Side-chain changes in a minibinder against an NFACT RNA-binding domain-containing protein

Target, from an NFACT RNA-binding domain-containing protein: MGKRDGAKHDGWDTHEVDGFEILVGLSAKENDRLTLRVADPLDVWMHAAGCPGSHVIVRNPDKLDVLPRPVLQRAAALAVKHSKAKNASGKVSVHVCRACDVSKRRGAPAGQVQLKRYDTLKVYAAD

Starting minibinder, 94 residues: MHKELTEENLERLIRATFREIREVGIKYGNFRELFAEAAQGLTEEEFEELAREAEAAPQREFTEEEIERARRRMRKLVRLLRYLRRLLEEKRAQ

This is the structural model for those sequences.
């Protein structure tokens, strides 16, 4: 029996929220690939602040200057769900920026990136 | 994935976007003067509604930098509102 076709993607989960595609990295290595190679520059990038967790990409094929707040809040909630803060009793801070504002220092561990600029959303984990 | 964007979803996003436009704009008692250009994508009724609400808010002084930042945000949100409304019109035409 050969490998299953179409059952998996390249190390991330895909969600759809109100017509926007959201990608959630499954490992530190896949977070790097998702963030630095797969994401387009104007896609939205998210990560739970101050703790380990998935990188989350909100696809932005129409290159919108701002995405709808409900979509961003849902994506931020997914970032919390896929982080060490998933069981926190309150809202968790999530860093939000464009993929083009994310970079990686030479030699940094997998999944560790730097942000040129970012905003913060506070949300509960997604169900 | 597929076209899962429904009229109901678009209407909800439009309402949320207008609510965000309101949050940005009603801080400024002289809304009409400050946002006449930035809010050109709003309907007359929407613009008037926000202007009236802004007049009722406590007055505050703002720096030129704060005002220009608010104008840039307003332009972006109004552009998003127009985009969503165009999608809704296209969906209704199907």
């Amino acid at each position: 029996m050969g490998k299953r076709d179409g059952a998996k993607h390249d190390g991330w989960d895909t969600h759809e929220v109100d017509g926007f595609e959201i990608l959630v990295g499954l490992s530190a290595k896949e977070n790097d690939r998702l963030t630095l190679r797969v994401a387009d520059p104007l896609d939205v990038w998210m990560h739970a602040a101050g703790c380990p967790g998935s990188h989350v990409i909100v696809r932005n094929p129409d290159k919108l200057d701002v995405l709808p707040r409900p979509v961003l809040q849902r994506a931020a909630a997914l970032a919390v769900k896929h982080s060490k803060a998933k069981n926190a009793s309150g809202k968790v801070s999530v860093h939000v920026c464009r993929a083009c504002d994310v970079s990686k220092r030479r030699g940094a561990p997998a999944g560790q990136v730097q942000l040129k600029r970012y905003d913060t959303l506070k949300v509960y984990a997604a169900d | 994935m597929h076209k899962e964007l429904t009229e109901e979803n678009l209407e909800r996003l439009i309402r949320a976007t207008f609510r965000e436009i309101r949050e940005v704009g009603i801080k400024y008692g002289n809304f009409r003067e400050l946002f006449a250009e930035a809010a050109q994508g709003l309907t007359e009724e929407e613009f008037e509604e926000l202007a009236r609400e802004a007049e009722a808010a406590p007055q505050r002084e703002f720096t030129e930098e704060e005002i220009e930042r608010a104008r840039r945000r307003m332009r972006k949100l109004v552009r998003l509102l127009r985009y969503l409304r165009r999608l809704l019109e296209e969906k209704r035409a199907q």

The site on the target combined a nonpolar stretch (Leu64, Val66, Pro68 and Pro70, with Phe20 nearby) with the acidic residues Glu16, Asp18, Asp62 and Asp65 and the basic Arg69. All structures and effects on binding described here were computed from a predicted interface, and none was measured.

At the start, the binder's Leu5, in its N-terminal loop, lay against target Asp18 and Gly19. In binder helix 1, Arg12 paired with target Asp18, Leu13 and Ala16 covered the two target prolines, and Glu20 and Glu23 formed salt bridges with target Arg69. In binder helix 4, Lys76 and Arg79 met target Asp65, Leu80 rested on target Val66 and Pro68, and Tyr83 reached target Asp62 and Leu64. Each step mutated the best binder so far, called the parent, and was compared with it.

1. R73K was predicted to make the binder bind far worse. Arg73, in helix 4, had only grazed target Val66, yet with lysine the binder could not be placed reliably on the target. The charge was conserved, and so slight a contact did not explain the loss. Arg73 stayed.

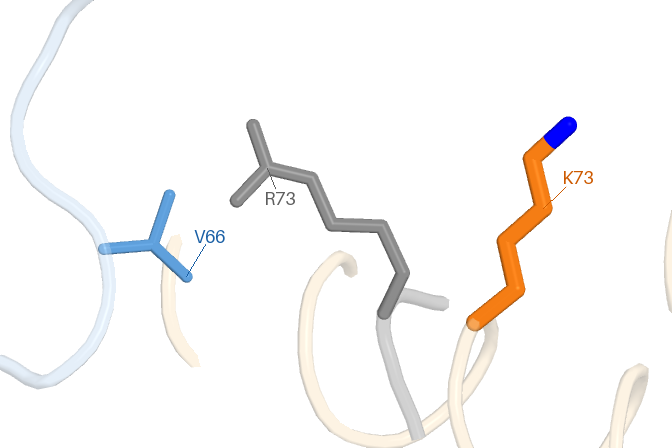
R73K beside target Val66, with the old side chain in gray, the new one in orange and the target in blue. Only one of the repeated predictions is pictured each time, with dashes for its possible hydrogen bonds; the discussion ignores those that don't recur across predictions.

2. The predicted binding outcome for R19E, compared with the parent, was a gain. Neither side chain at this helix 1 position kept a lasting contact with the target, so the contacts offered no explanation. Reversing the charge may have improved the electrostatics around target Arg69 or within the binder. R19E was carried forward.

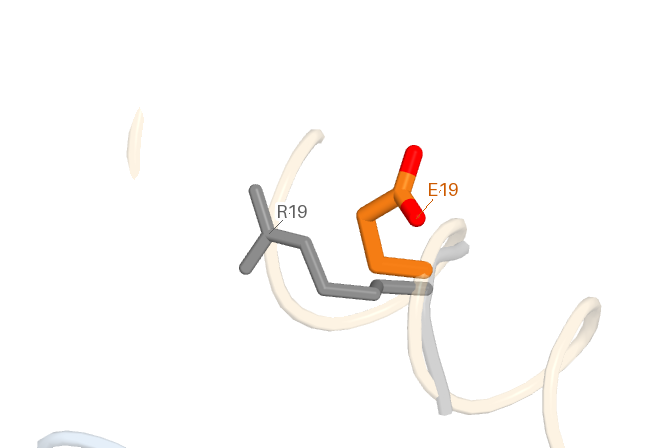
R19E, with no target residue near enough to be drawn.

3. H2E left the binder's modelled hold on the target looser than the parent's. In the N-terminal loop, histidine and glutamate alike only brushed target Glu16. Binder Leu5 and Leu80 gained contacts with target Asp18 and Leu67, respectively, but an extra negative charge near an acidic surface may have outweighed them. The parent was kept.

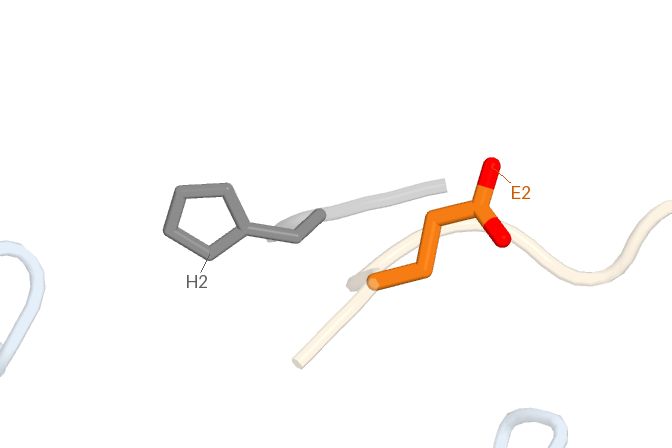
H2E, with the old binder laid onto the new pose and no target residue close enough to show.

4. Together, L13Y and L80G made predicted binding far worse. Leu13 in helix 1 had touched target Asp18 and Pro68, and Leu80 in helix 4 had covered target Val66 and Pro68. The variant had no dependable bound arrangement. Enlarging one leucine and removing the other side chain probably disrupted their shared packing, though the two effects could not be separated. Both leucines stayed.

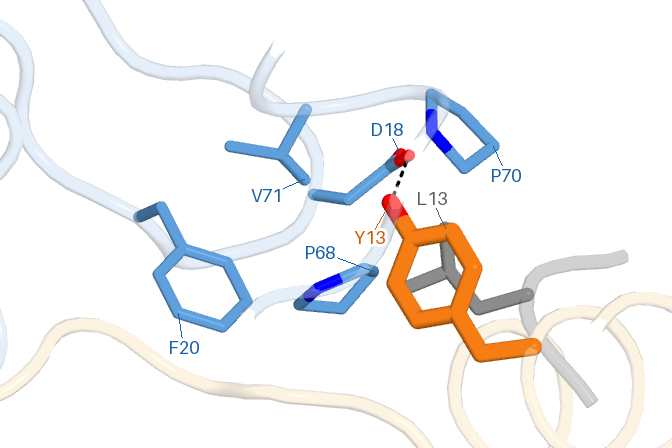
L13Y among target Asp18, Phe20, Pro68, Pro70 and Val71.

5. For L80R, the computed outcome was a large loss. Leucine had sat against target Val66 and Pro68, whereas with arginine the binder's position became uncertain. Burying a charge against nonpolar side chains costs hydration without supplying a partner, a likely reason for the result. The mutation was dropped.

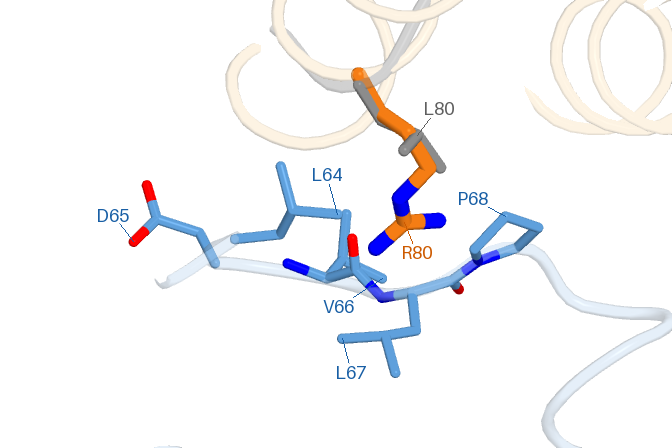
L80R laid onto the parent's pose, beside target Leu64 through Pro68.

6. R79K left the predicted hold about as it was. Lysine at this helix 4 position formed a salt bridge with target Asp65, just as arginine had, which suggested that the positive charge mattered more than the group carrying it. The parent retained Arg79.

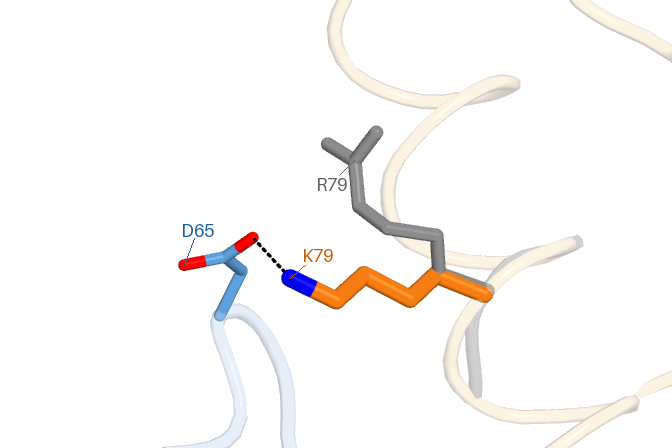
R79K next to target Asp65.

7. L84V was predicted to make the binder bind worse. Neither residue at this helix 4 position touched the target consistently. Elsewhere, target Asp18 lost its contact with binder Asn9 and gained one with binder Leu5. The cause may have been indirect, since β-branched valine suits a helix less well than leucine. Leu84 stayed.

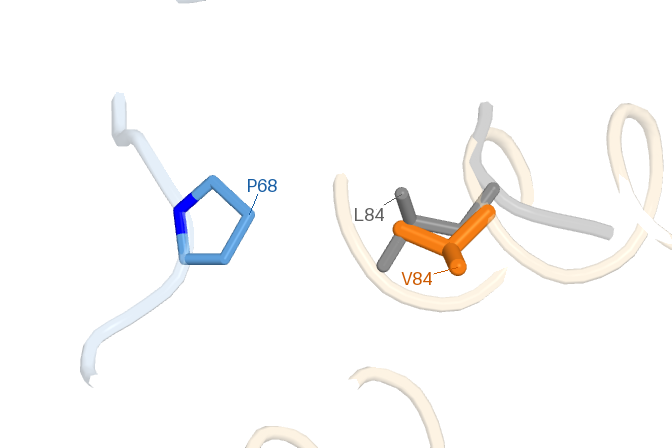
L84V with target Pro68.

8. Against the parent, H2N was a wash in predicted binding. Where histidine had skimmed target Glu16, asparagine settled against Glu16 and Gly19, and binder Leu5 picked up target Asp18. The added contacts brought no evident benefit, and His2 remained.

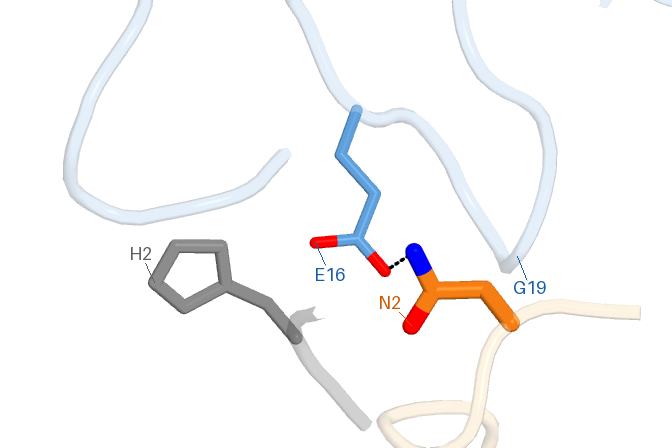
H2N near target Glu16 and Gly19, with the old binder laid onto the new pose.

9. E4N tightened the binder's predicted hold. Glu4, in the N-terminal loop, had made only marginal contact with target Glu16, while asparagine lay against it and formed a hydrogen bond. A neutral amide can donate a hydrogen bond to a carboxylate, so the mutation plausibly exchanged repulsion for attraction. The new parent carried E4N and R19E.

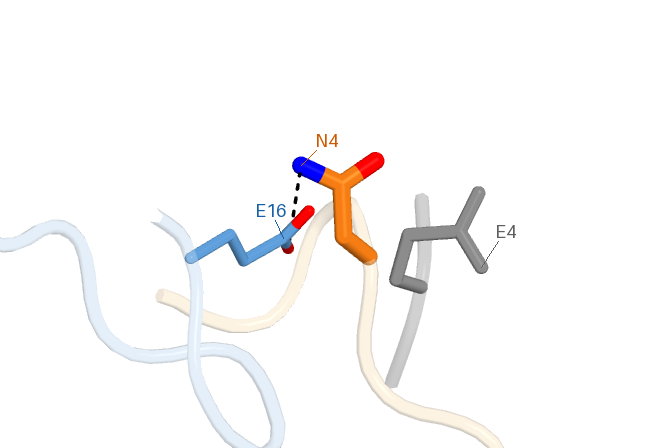
E4N beside target Glu16, with the old binder superimposed on the new pose.

10. N4R with N9Q made modelled binding far worse. Arg4 lost the hydrogen bond to target Glu16 and found no stable replacement, despite its complementary charge. In helix 1, Asn9 had rested on target Asp18, which Gln9 hardly reached. Both longer side chains may have fitted poorly, but neither mutation was tested alone. Neither was kept.

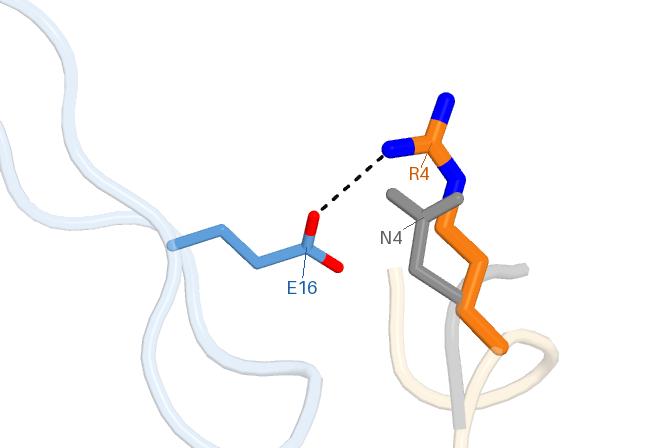
N4R with target Glu16.

11. The predicted result of L13Y with R79Y was a large loss. Leu13 had contacted target Asp18, Pro68 and Pro70. Tyr13 hydrogen-bonded to the backbone of target Asp18 and spread over Phe20, Pro68, Pro70 and Val71. Binder Tyr79, however, gave up the salt bridge to target Asp65 and only grazed target Leu64. The lost charge pair, crowding at position 13, or both could have been responsible. The parent stood.

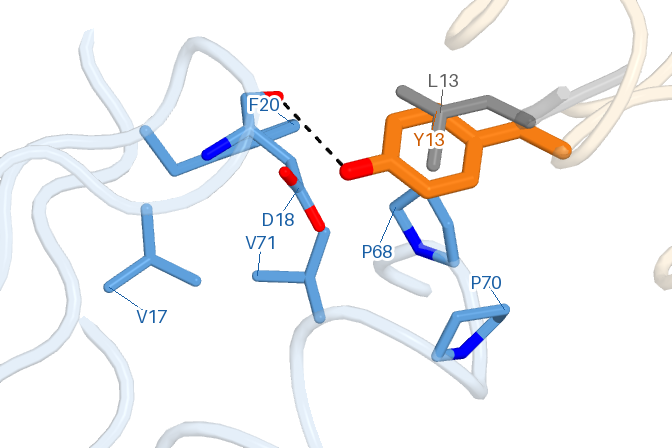
L13Y with target Val17, Asp18, Phe20, Pro68, Pro70 and Val71.

12. L13V left the computed hold looser. Valine preserved the contacts with target Asp18 and Pro68 but no longer reached Pro70. As both side chains are nonpolar, leucine's extra length appeared to matter, and Leu13 was retained.

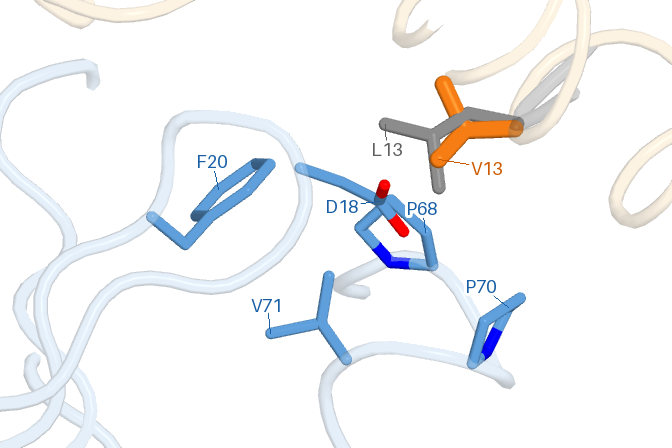
L13V facing target Asp18, Phe20, Pro68, Pro70 and Val71.

13. A16E and L80R together were predicted to make the binder bind far worse. Ala16 in helix 1 had lain against target Pro70, and Leu80 against target Val66 and Pro68. With charges at both positions, no trustworthy complex emerged. L80R alone had done similar damage in step 5, so little could be concluded about A16E. Both were discarded.

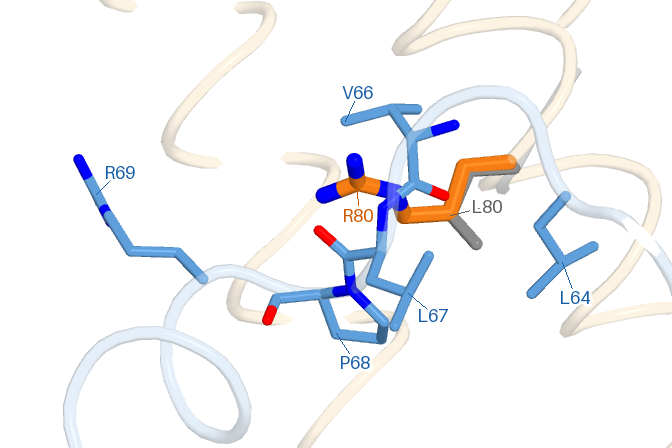
L80R placed on the parent's pose, with target Leu64, Val66, Leu67, Pro68 and Arg69.

14. For Y83F with L87R, both in helix 4, the predicted outcome was a gain. Phe83 lost tyrosine's hydrogen bond to target Asp62 but still lay against Asp62 and Leu64. Binder Leu87 had made no persistent contact, whereas Arg87 formed a salt bridge with target Asp62. That charge pair may have more than repaid the lost hydrogen bond, although neither mutation was isolated. Both joined E4N and R19E in the parent.

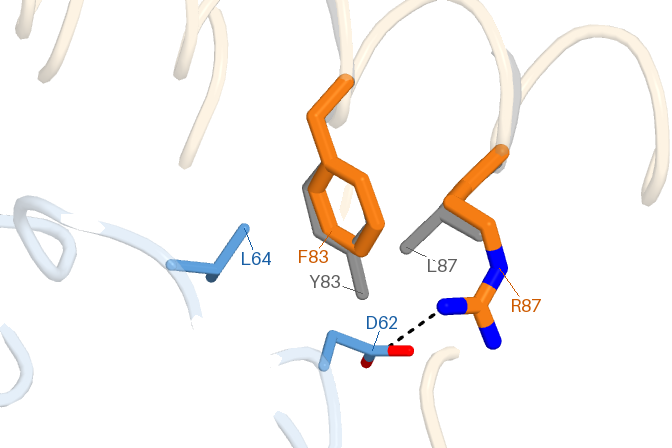
Y83F and L87R beside target Asp62 and Leu64.

15. N4R with K76Y left the modelled hold far looser. Arg4 again lost the hydrogen bond to target Glu16, this time just brushing it. In helix 4, Tyr76 touched target Asp65 and Val66 as lysine had, but offered the aspartate no positive charge. Binder Leu5 gained a contact with target Gly19. Either mutation could have caused the loss, and neither was carried forward.

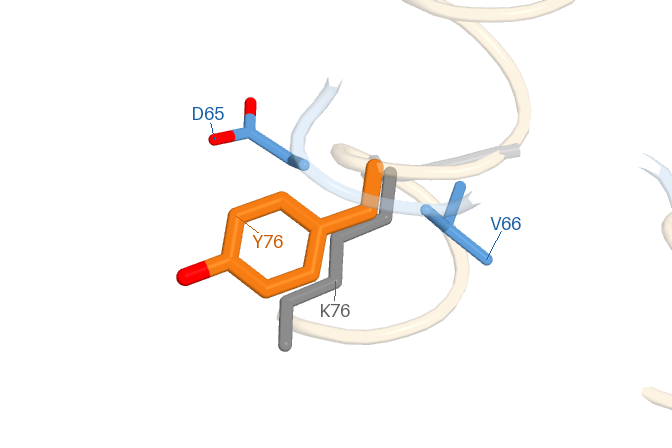
K76Y against target Asp65 and Val66.

16. A16W made predicted binding far worse. Tryptophan, like alanine, rested on target Pro70, but binder Arg73 now sat close to the like-charged target Arg69. The bulky ring probably shifted the binder at a spot where a methyl group had allowed close approach. Ala16 stayed.

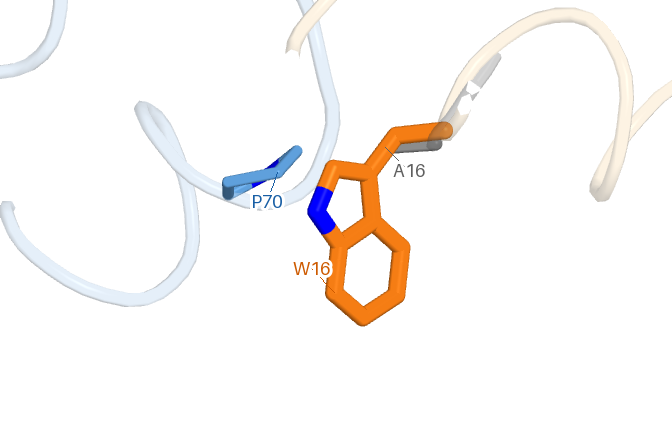
A16W at target Pro70.

17. H2E, tried again on the current parent, gave a predicted loss. By now His2 lay against target Phe20, Pro61 and Asp62 and hydrogen-bonded to Asp62. Glutamate kept only the packing against Asp62, bringing two negative charges together. Repulsion from the acidic surface would fit both this result and step 3, as well as the tolerance of neutral asparagine in step 8. His2 was kept.

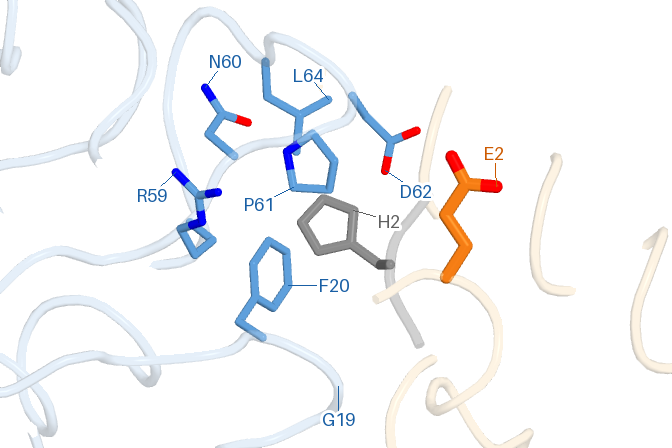
H2E with target Gly19, Phe20, Arg59 through Asp62, and Leu64.

18. L80Q loosened the predicted hold greatly. Leucine had covered target Val66 and Pro68, and with glutamine the binder could not be positioned with any certainty. Glutamine is uncharged and similar in size to leucine, so polarity alone seemed enough to spoil this contact. The parent was unchanged.

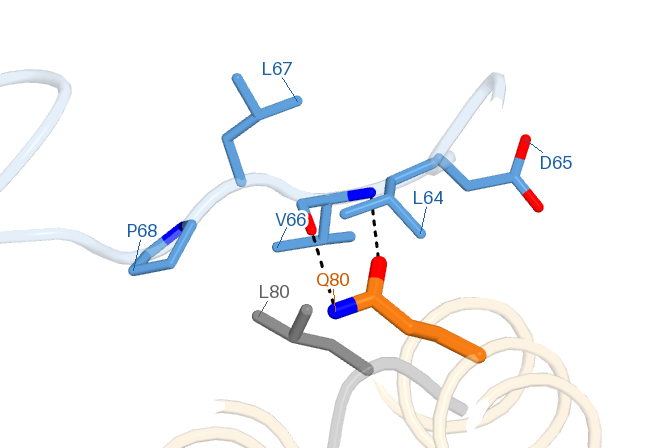
L80Q alongside target Leu64 through Pro68.

19. L13A with E19L was predicted to make the binder bind far worse. Leu13 had spanned target Asp18, Phe20, Pro68 and Pro70, of which alanine reached only Pro68. Binder Glu19 had lightly touched target Arg69, while Leu19 made no lasting contact. New contacts from binder Leu5 to target Gly19 and from binder Leu80 to target Leu67 did not compensate. Reduced packing at position 13 would agree with step 12, but removing the charge at position 19 may also have contributed. Neither mutation was kept.

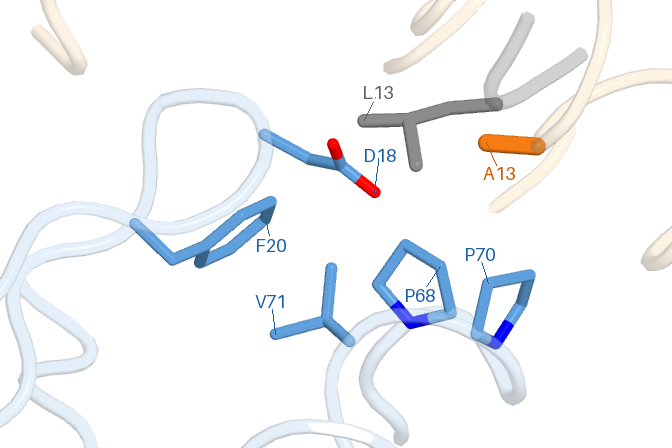
L13A among target Asp18, Phe20, Pro68, Pro70 and Val71.

The best design overall was the variant from step 14, carrying E4N, R19E, Y83F and L87R. It ranked far above the start in predicted binding, and its interface was modelled with confidence.

Final sequence: MHKNLTEENLERLIRATFEEIREVGIKYGNFRELFAEAAQGLTEEEFEELAREAEAAPQREFTEEEIERARRRMRKLVRLLRFLRRRLEEKRAQ

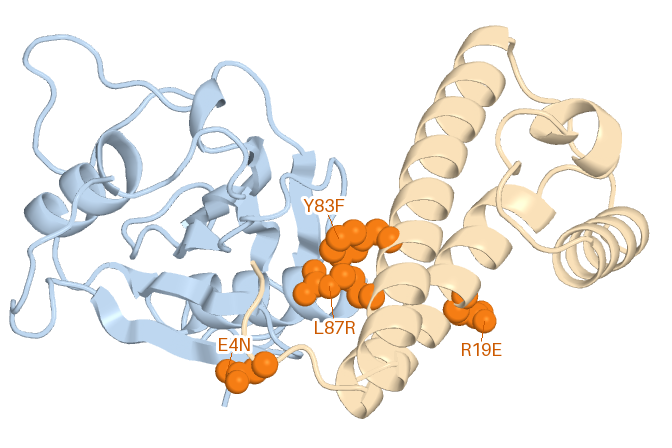
The whole final complex, with the target in pale blue, the binder in pale orange and the side chains that differ from the start as orange spheres.

Against this target, the predictions favored a closely fitted nonpolar center. Binder position 13 did best with leucine, long enough to span target Phe20, Pro68 and Pro70. Position 16 suited a small alanine against target Pro70, and position 80 a leucine over target Val66 and Pro68. Shortening residue 13, putting a large ring at 16 or making 80 polar each weakened predicted binding.

Around that center, the predictions favored partners for the target's charges: a hydrogen-bonding Asn4 for target Glu16, arginine or lysine at 79 for target Asp65, and Arg87 together with Phe83 for target Asp62 and Leu64. Binder Arg12 and Glu23 paired with target Asp18 and Arg69, respectively, although neither was varied. Glutamate was best avoided at binder positions 2 and 4, near the target's acids, but was preferred to arginine at 19, near target Arg69. The predictions also favored keeping binder Arg73 and Leu84, where even conservative mutations were costly despite little direct contact with the target.